Side-chain preferences of a nanobody modelled against a LysR family regulator

The target is a LysR family transcriptional regulator from the Pseudomonas syringae group, and the sequence used may represent a single domain. The site consists of two short helical stretches and the loops beside them. All structures and binding outcomes described here are computational estimates, and none has been measured.

Target sequence: MTITRTAWPCWSEAILRSKSEPQGRVVISCPPALAAMGFNETIARFAAEHPKVQIQVESTNRRVDPLTENIDIALRVRFPPLEDDGLVVKKLGHSAQRLVARADLAARLSATPSLDALSTLPSLDMPSSNHEHRWLLETQPGHYAEIRHTPRLISSDLDMMLQAALQGVGVAQLPELIVREALQDGRLVELFSEHRPKCGIVHAVFASRRGLLPAVRGLLDVFETSFKELSLSPDSLYCSLNRTNSRIQDH

Starting nanobody: EVQLVESGGGLVQPGGSLRLSCAASGFALRYITMSWVRQAPGKGLEWIGRINPNGNTNYNPSLKSLVTISRDNSKNTLYLQMNSLRAEDTATYYCARTLLSGSDDPLYGIDYWGQGTTVTVSS

Backbone model:
């Protein structure tokens, strides 16, 4: 009997630590708009910090199915209510939304416009599965008016929607991070800032078995941290403050 | 119909103060960048400053310490407060609506002008 007991514990611990480090191939599906909002930098930084990980990023607005398409993490922005599709959902945070237009469209509104006046303006939107287009605008904390509209331009590319808004084609609901500079310099104006749209939910979707992989877990952790930092602008905080029924003490 | 009607002009003594008003109708002033511009007799247009929909103001550097632009969105009214007035501030004062941006020219994108109100600084 040679020195098996001493050699095994030391060697086993080194191997276990090595196998716990992020490594291997990870496939991510990411909407181009989320990529532009800071997820590209986050993914690239993770790759730089973990040289044993190979990352493939598929930029698409298509709703991918991680279970059938060999996608480890699907990033999504969705608006409540969310459907249960049998996948693990990790909420990363909220996407603050703004209703925006070029000033000449805003100038068509009367001095004291009602929300219904929005139906008199041309609009922009993303594709809808039922061809219905509407904005949910907050009238009271947690209460929303539904404003229907018929868009002149429909695109799943938020940069296309931004460019069309900048050219005065129509009123758009867009993420605050996308329109921040244009609002600051006056190329766009916010309509009905007292009735802001319902916030989107940014989340990662993955199969439960994939959540055990160190590279997948590591990416999910940095996604959550990075998005939290990006969303800490004063205007982005309104999504968290709009929960009027959250008065129960949290532990 | 868009209308901009300035008021509050008149005769004021040197060192005095004056507040001009601009009543807007036909559009929501809260959504629109608004400017004050003046023209002294025999001179060109001089931009005074602007107020953006978000409430941020920008001023002509040479006038910055003398003027304040404000608005009351509930009255659809723009204001210009002027202090420490001098004879060289004698001019016709206009409010103006700006629908386009993206130029270093502060008069760029003005699409509508008021009729103006005259301020005379004289003892």
């Amino acid at each position: 009997m040679t020195i098996t007991r001493t050699a095994w514990p030391c060697w086993s611990e080194a191997i276990l630590r090595s196998k716990s480090e992020p490594q291997g191939r990870v496939v991510i599906s990411c909407p181009p708009a989320l990529a532009a909002m800071g997820f590209n930098e986050t993914i690239a930084r993770f790759a730089a910090e973990h040289p044993k990980v190979q990352i493939q990023v598929e930029s698409t607005n298509r709703r991918v199915d991680p279970l059938t398409e060999n996608i480890d993490i699907a990033l999504r922005v969705r608006f409540p209510p969310l459907e249960d599709d049998g996948l693990v959902v990790k909420k990363l945070g909220h996407s603050a939304q703004r209703l925006v237009a070029r000033a000449d469209l805003a100038a068509r509104l009367s001095a004291t416009p009602s929300l219904d006046a929005l139906s008199t303006l041309p609009s922009l939107d993303m594709p809808s599965s039922n061809h219905e287009h509407r904005w949910l605008l907050e009238t009271q904390p947690g209460h929303y008016a539904e404003i229907r509209h018929t868009p002149r331009l429909i695109s799943s590319d938020l940069d296309m929607m931004l460019q069309a808004a900048l050219q005065g084609v129509g009123v758009a609901q867009l993420p605050e991070l996308i329109v921040r500079e244009a609002l600051q310099d006056g190329r766009l104006v916010e309509l009905f800032s007292e009735h802001r749209p319902k916030c989107g939910i940014v989340h990662a979707v993955f199969a439960s078995r994939r959540g055990l992989l160190p590279a997948v877990r590591g990416l999910l952790d940095v996604f959550e941290t990075s998005f939290k930092e990006l969303s800490l602008s004063p205007d982005s905080l309104y999504c968290s403050l709009n929960r009027t029924n959250s008065r129960i003490q949290d532990h | 119909e868009v209308q901009l009607v300035e008021s509050g002009g008149g005769l004021v003594q040197p060192g005095g103060s004056l507040r001009l008003s601009c009543a807007a109708s036909g559009f929501a002033l809260r959504y629109i960048t608004m400017s004050w511009v003046r023209q002294a007799p025999g001179k060109g247009l001089e931009w005074i400053g602007r107020i953006n929909p978000n409430g941020n103001t920008n001023y002509n550097p040479s006038l910055k310490s003398l003027v304040t632009i404000s608005r009351d969105n509930s009255k659809n009214t723009l204001y210009l407060q002027m202090n420490s007035l001098r004879a060289e501030d004698t001019a016709t004062y206009y409010c103006a609506r700006t629908l386009l941006s993206g130029s270093d020219d502060p008069l760029y994108g003005i699409d509508y002008w008021g009729q103006g109100t005259t301020v005379t600084v004289s003892s």

Residues are numbered sequentially along each chain, without an antibody numbering scheme. In the starting model, CDR1 meets the target at A106, A107, L109, A111, L191, F192 and E194. CDR2 rests on target V189, while CDR3 reaches target A103, D104, A107 and G186. Each variant is built on and compared with the current lead, initially this starting design.

R30V/R97N scores below the current lead. Binder R30 forms a salt bridge with target E194, which valine cannot make, while binder R97 only grazes target A107. The variant cannot be placed reliably on the target. Loss of the charge pair is a plausible cause, but either mutation could be responsible.

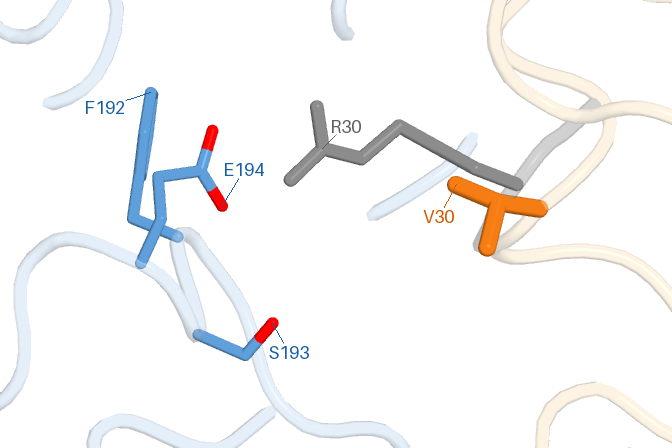
R30V near target F192, S193 and E194, with the old side chain in gray, the new one in orange and target residues in blue. In every panel, a dashed line is a polar contact in that particular model; the discussion ignores those that don't recur across predictions.

Y31T/S101R also scores below the lead. Binder Y31 lies against target A106, L109 and L191 and hydrogen-bonds to the backbone of F192, while binder S101 bonds to the backbone of target G186. No dependable complex emerges for the variant. Threonine is probably too short to replace the aromatic ring, although the bulky arginine may contribute.

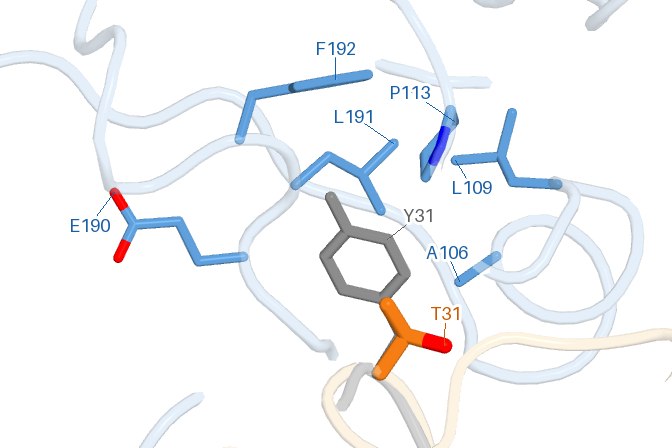
Y31T, laid onto the earlier design's pose, among target A106, L109, L191 and F192.

S101M/L107F scores above the current lead and replaces it. At binder position 101, the serine hydrogen bond to target G186 gives way to methionine packing against the same residue. Glycine leaves its backbone exposed, which may suit a flexible nonpolar side chain. Binder position 107 makes no consistent contact as either leucine or phenylalanine, but an indirect contribution cannot be excluded.

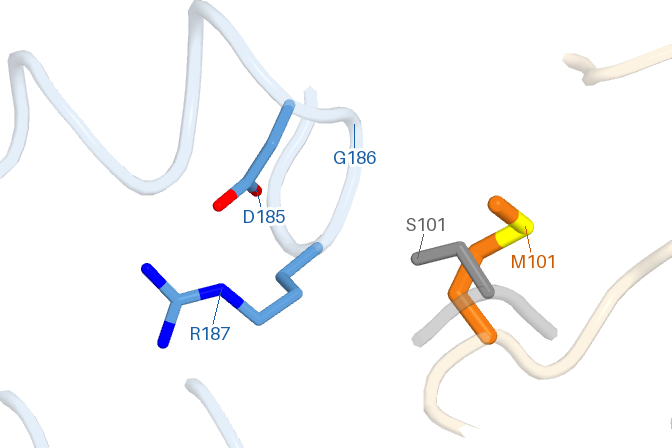
S101M beside target D185, G186 and R187.

With I32L/N56Q, the design scores above the lead, and both mutations are carried forward. Binder L32 sits against target A103 and A107, as isoleucine does in the preceding lead. Binder Q56 hydrogen-bonds to target Q184, which the shorter asparagine scarcely reaches. Elsewhere, binder A28 gains a backbone-to-backbone hydrogen bond with target S110, binder N54 loses its bond to the Q184 backbone, and binder L99 stops packing against A103 and A107. The gains appear to outweigh these losses.

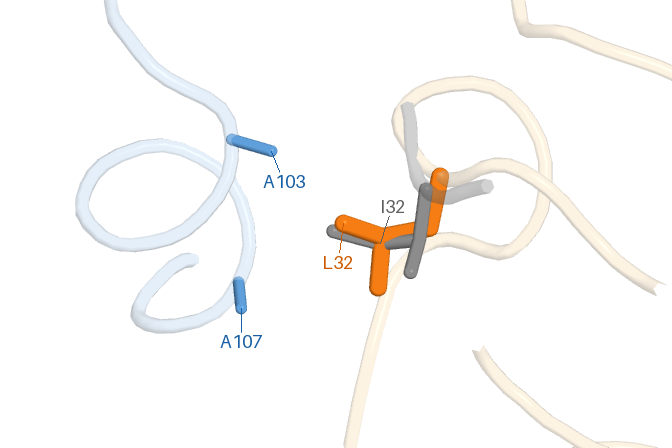
I32L beside target A103 and A107.

R30H/N52S scores far below the current lead. Histidine is shorter than arginine and mostly uncharged, making it a poor substitute in the salt bridge to target E194. Binder N52 has no stable contact to lose. Suspicion therefore falls on position 30, although the variant's placement is too uncertain to confirm this.

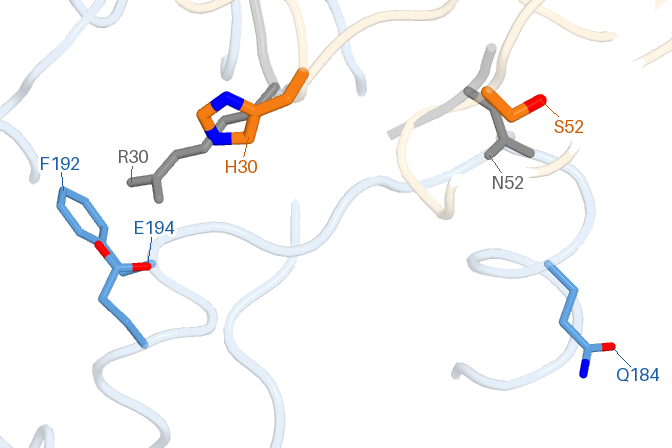
R30H/N52S with target Q184, F192 and E194.

The P53E/L99I variant likewise scores far below the lead. Before mutation, binder P53 rests on target V189 and binder L99 on target D104. Afterwards, the model finds no convincing arrangement. Glutamate would bring a charge to a nonpolar contact, and isoleucine branches closer to the backbone than leucine, so either could disturb the fit.

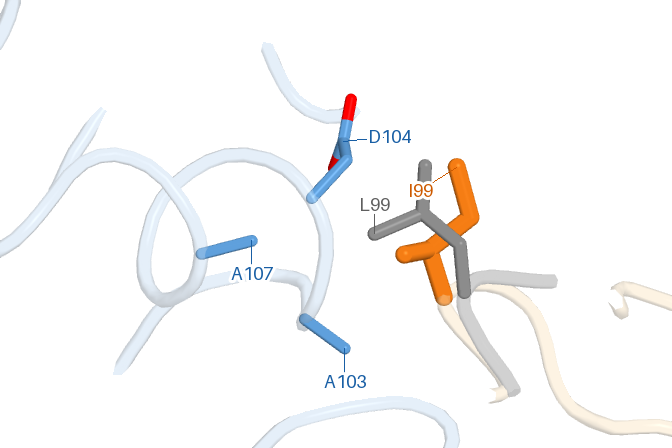
L99I near target A103, D104 and A107.

P53I/Q56T scores far below the current lead as well. Isoleucine keeps a nonpolar group available for target V189 but lacks the backbone constraint of proline, and threonine is probably too short to keep the glutamine's hydrogen bond to target Q184. With no reliable structure for the variant, both explanations remain open.

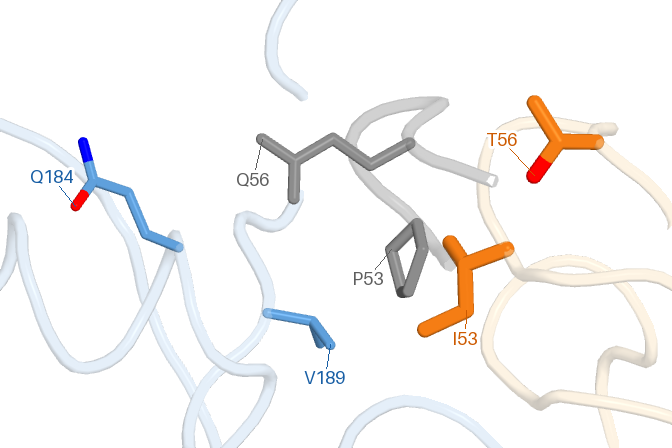
P53I/Q56T with target Q184 and V189.

On its own, R97L scores far below the lead. Binder R97 has only a marginal contact with target A107, yet the leucine variant has no well-defined binding mode. The contacts do not explain so large an effect. One possibility is that this arginine, at the base of CDR3, supports the conformation of the loops.

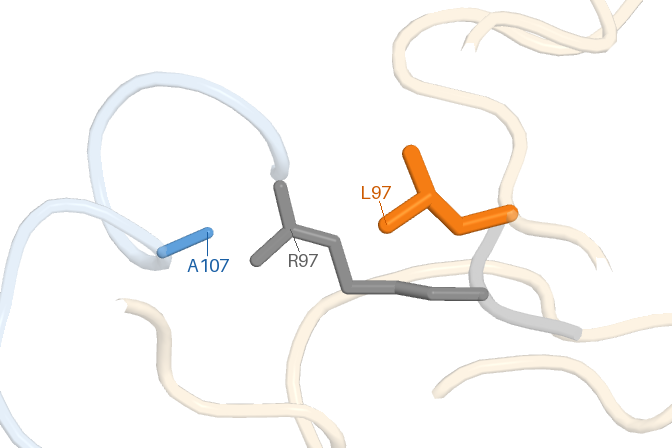
R97L near target A107.

Introducing N52D/L99Y gives a design that scores far below the current lead. Tyrosine may be too large for the place where binder L99 meets target D104, while aspartate adds a negative charge at a binder position previously without a steady partner. The new contacts cannot be modelled with confidence, and the two effects cannot be separated.

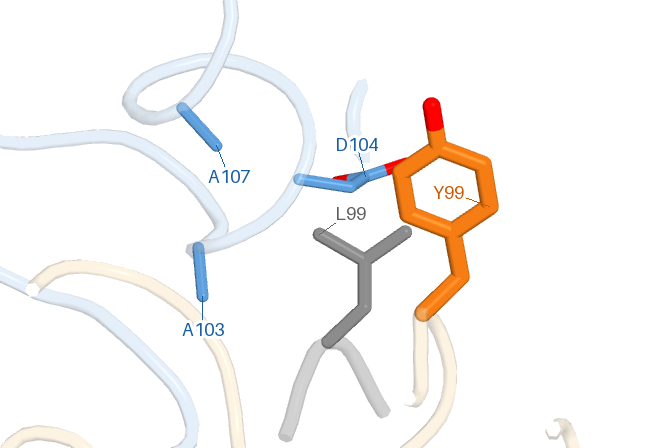
L99Y near target A103, D104 and A107.

F27Y/R97H also scores far below the lead. Binder F27 skims target A107, L109, S110 and A111, and the variant yields no trustworthy complex in which to judge the added hydroxyl. Given the result for R97L, removal of the binder's arginine could account for the drop by itself.

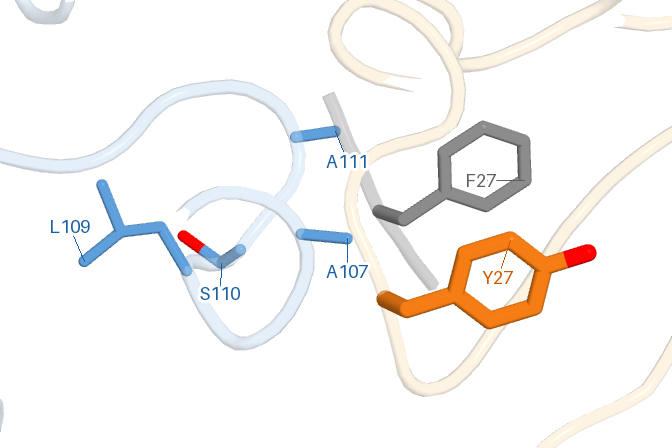
F27Y with target A107, L109, S110 and A111.

The N54M/R97Y pair scores far below the current lead. Binder N54 lies at the fringe of target L183 and Q184, and the variant again fails to settle on the target. Because binder R97 is also replaced, the result says little about methionine at position 54.

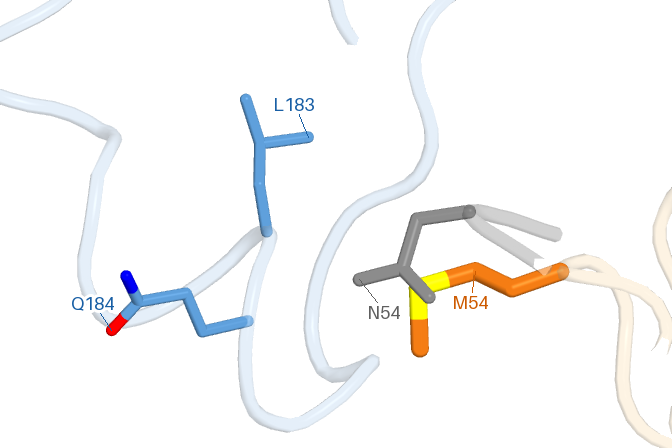
N54M beside target L183 and Q184.

The reversion L32I scores below the lead, so leucine stays. Both isomers contact target A103 and A107. With isoleucine, binder L99 regains its contact with A103, but binder A28 loses its backbone hydrogen bond to target S110. This variant isolates a benefit of leucine, whose shape may let the CDR1 backbone sit better against the target loop.

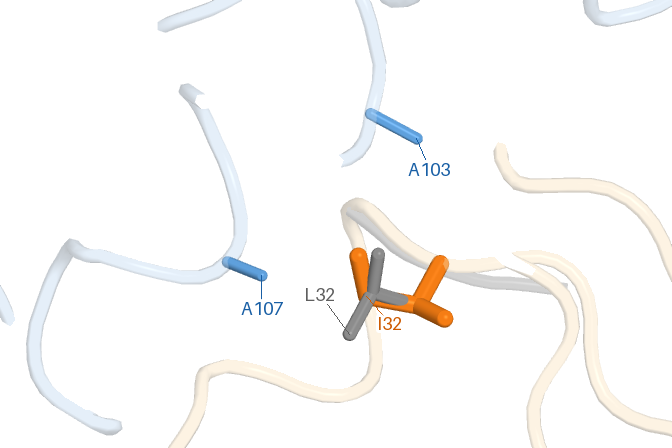
L32I beside target A103 and A107.

N52L scores above the current lead and is kept. Where the binder's asparagine has no lasting contact, leucine packs against target D185, and packing between binder M101 and target G186 is regained. Although aspartate is charged, its methylene group and backbone offer a surface that leucine can cover, which probably extends the interface along this stretch.

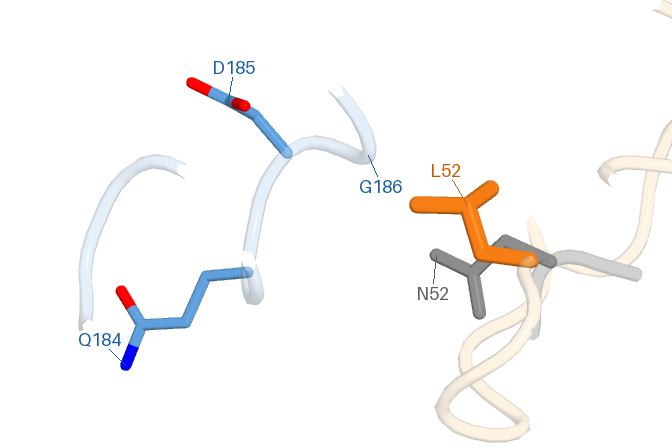
N52L with target Q184, D185 and G186.

Y31L/N54H scores below this new lead. Binder L31 retains the tyrosine's contacts with target A106 and L191 but loses those with L109 and V189, along with the hydrogen bond to F192. The salt bridge from binder R30 to target E194 also disappears. Binder H54 packs against target Q184 and bonds to its backbone, and binder M101 reaches target R187, but these gains apparently fail to offset the losses in CDR1.

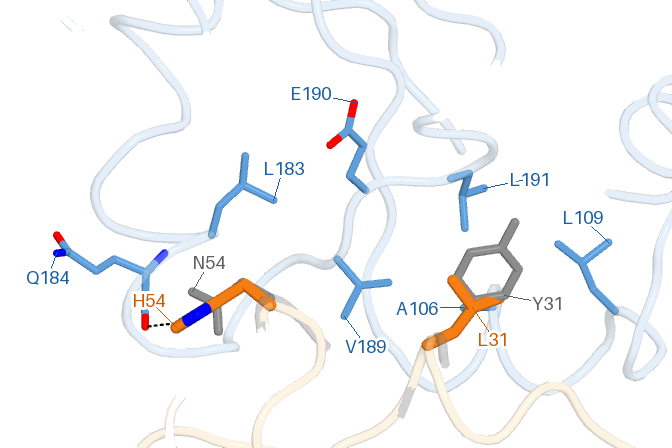
Y31L/N54H among target A106, L109, Q184, V189 and L191.

With L99D, the design scores far below the current lead. Binder L99 lies against target D104, whereas the aspartate variant has no credible docked structure. Repulsion between the carboxylates and loss of nonpolar packing are both likely causes. The variants containing isoleucine or tyrosine here hint that shape also matters, though each carries a second mutation.

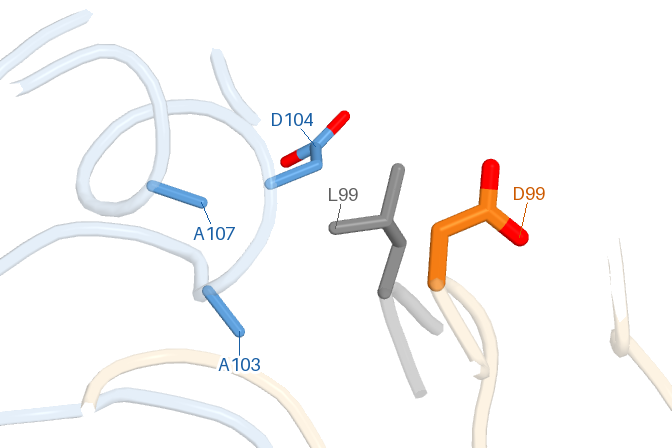
L99D near target A103, D104 and A107.

The best design overall carries I32L/N52L/N56Q/S101M/L107F. It scores far above the starting nanobody, and its interface is predicted with moderate confidence.

Final nanobody: EVQLVESGGGLVQPGGSLRLSCAASGFALRYLTMSWVRQAPGKGLEWIGRILPNGQTNYNPSLKSLVTISRDNSKNTLYLQMNSLRAEDTATYYCARTLLMGSDDPFYGIDYWGQGTTVTVSS

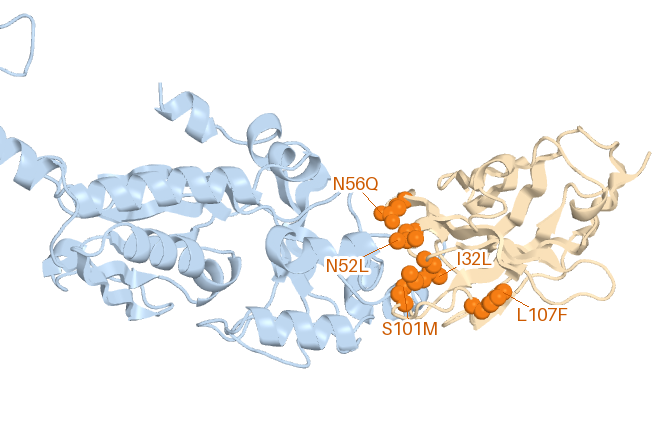
The final complex, with the target in pale blue, the binder in pale orange and side chains that differ from the start as orange spheres.

Against this target, the predictions favor a CDR1 with tyrosine at 31 to cover target A106, L109, V189 and L191 and bond to the F192 backbone, arginine at 30 to pair with target E194, and leucine at 32 against target A103 and A107. In the other loops they favor nonpolar side chains: binder L52 on target D185, P53 on V189, L99 on D104 and M101 on G186. Single mutations support the choice of binder L32, L52, R97 and L99, while the other preferences rest on paired changes. Binder Q56 and F107 are retained without separate evidence of benefit, and neither is among the final interface contacts. The predictions argue against shrinking binder Y31, removing the charge at 30, replacing P53, placing an acid opposite target D104, or substituting binder R97, even though it hardly contacts the target.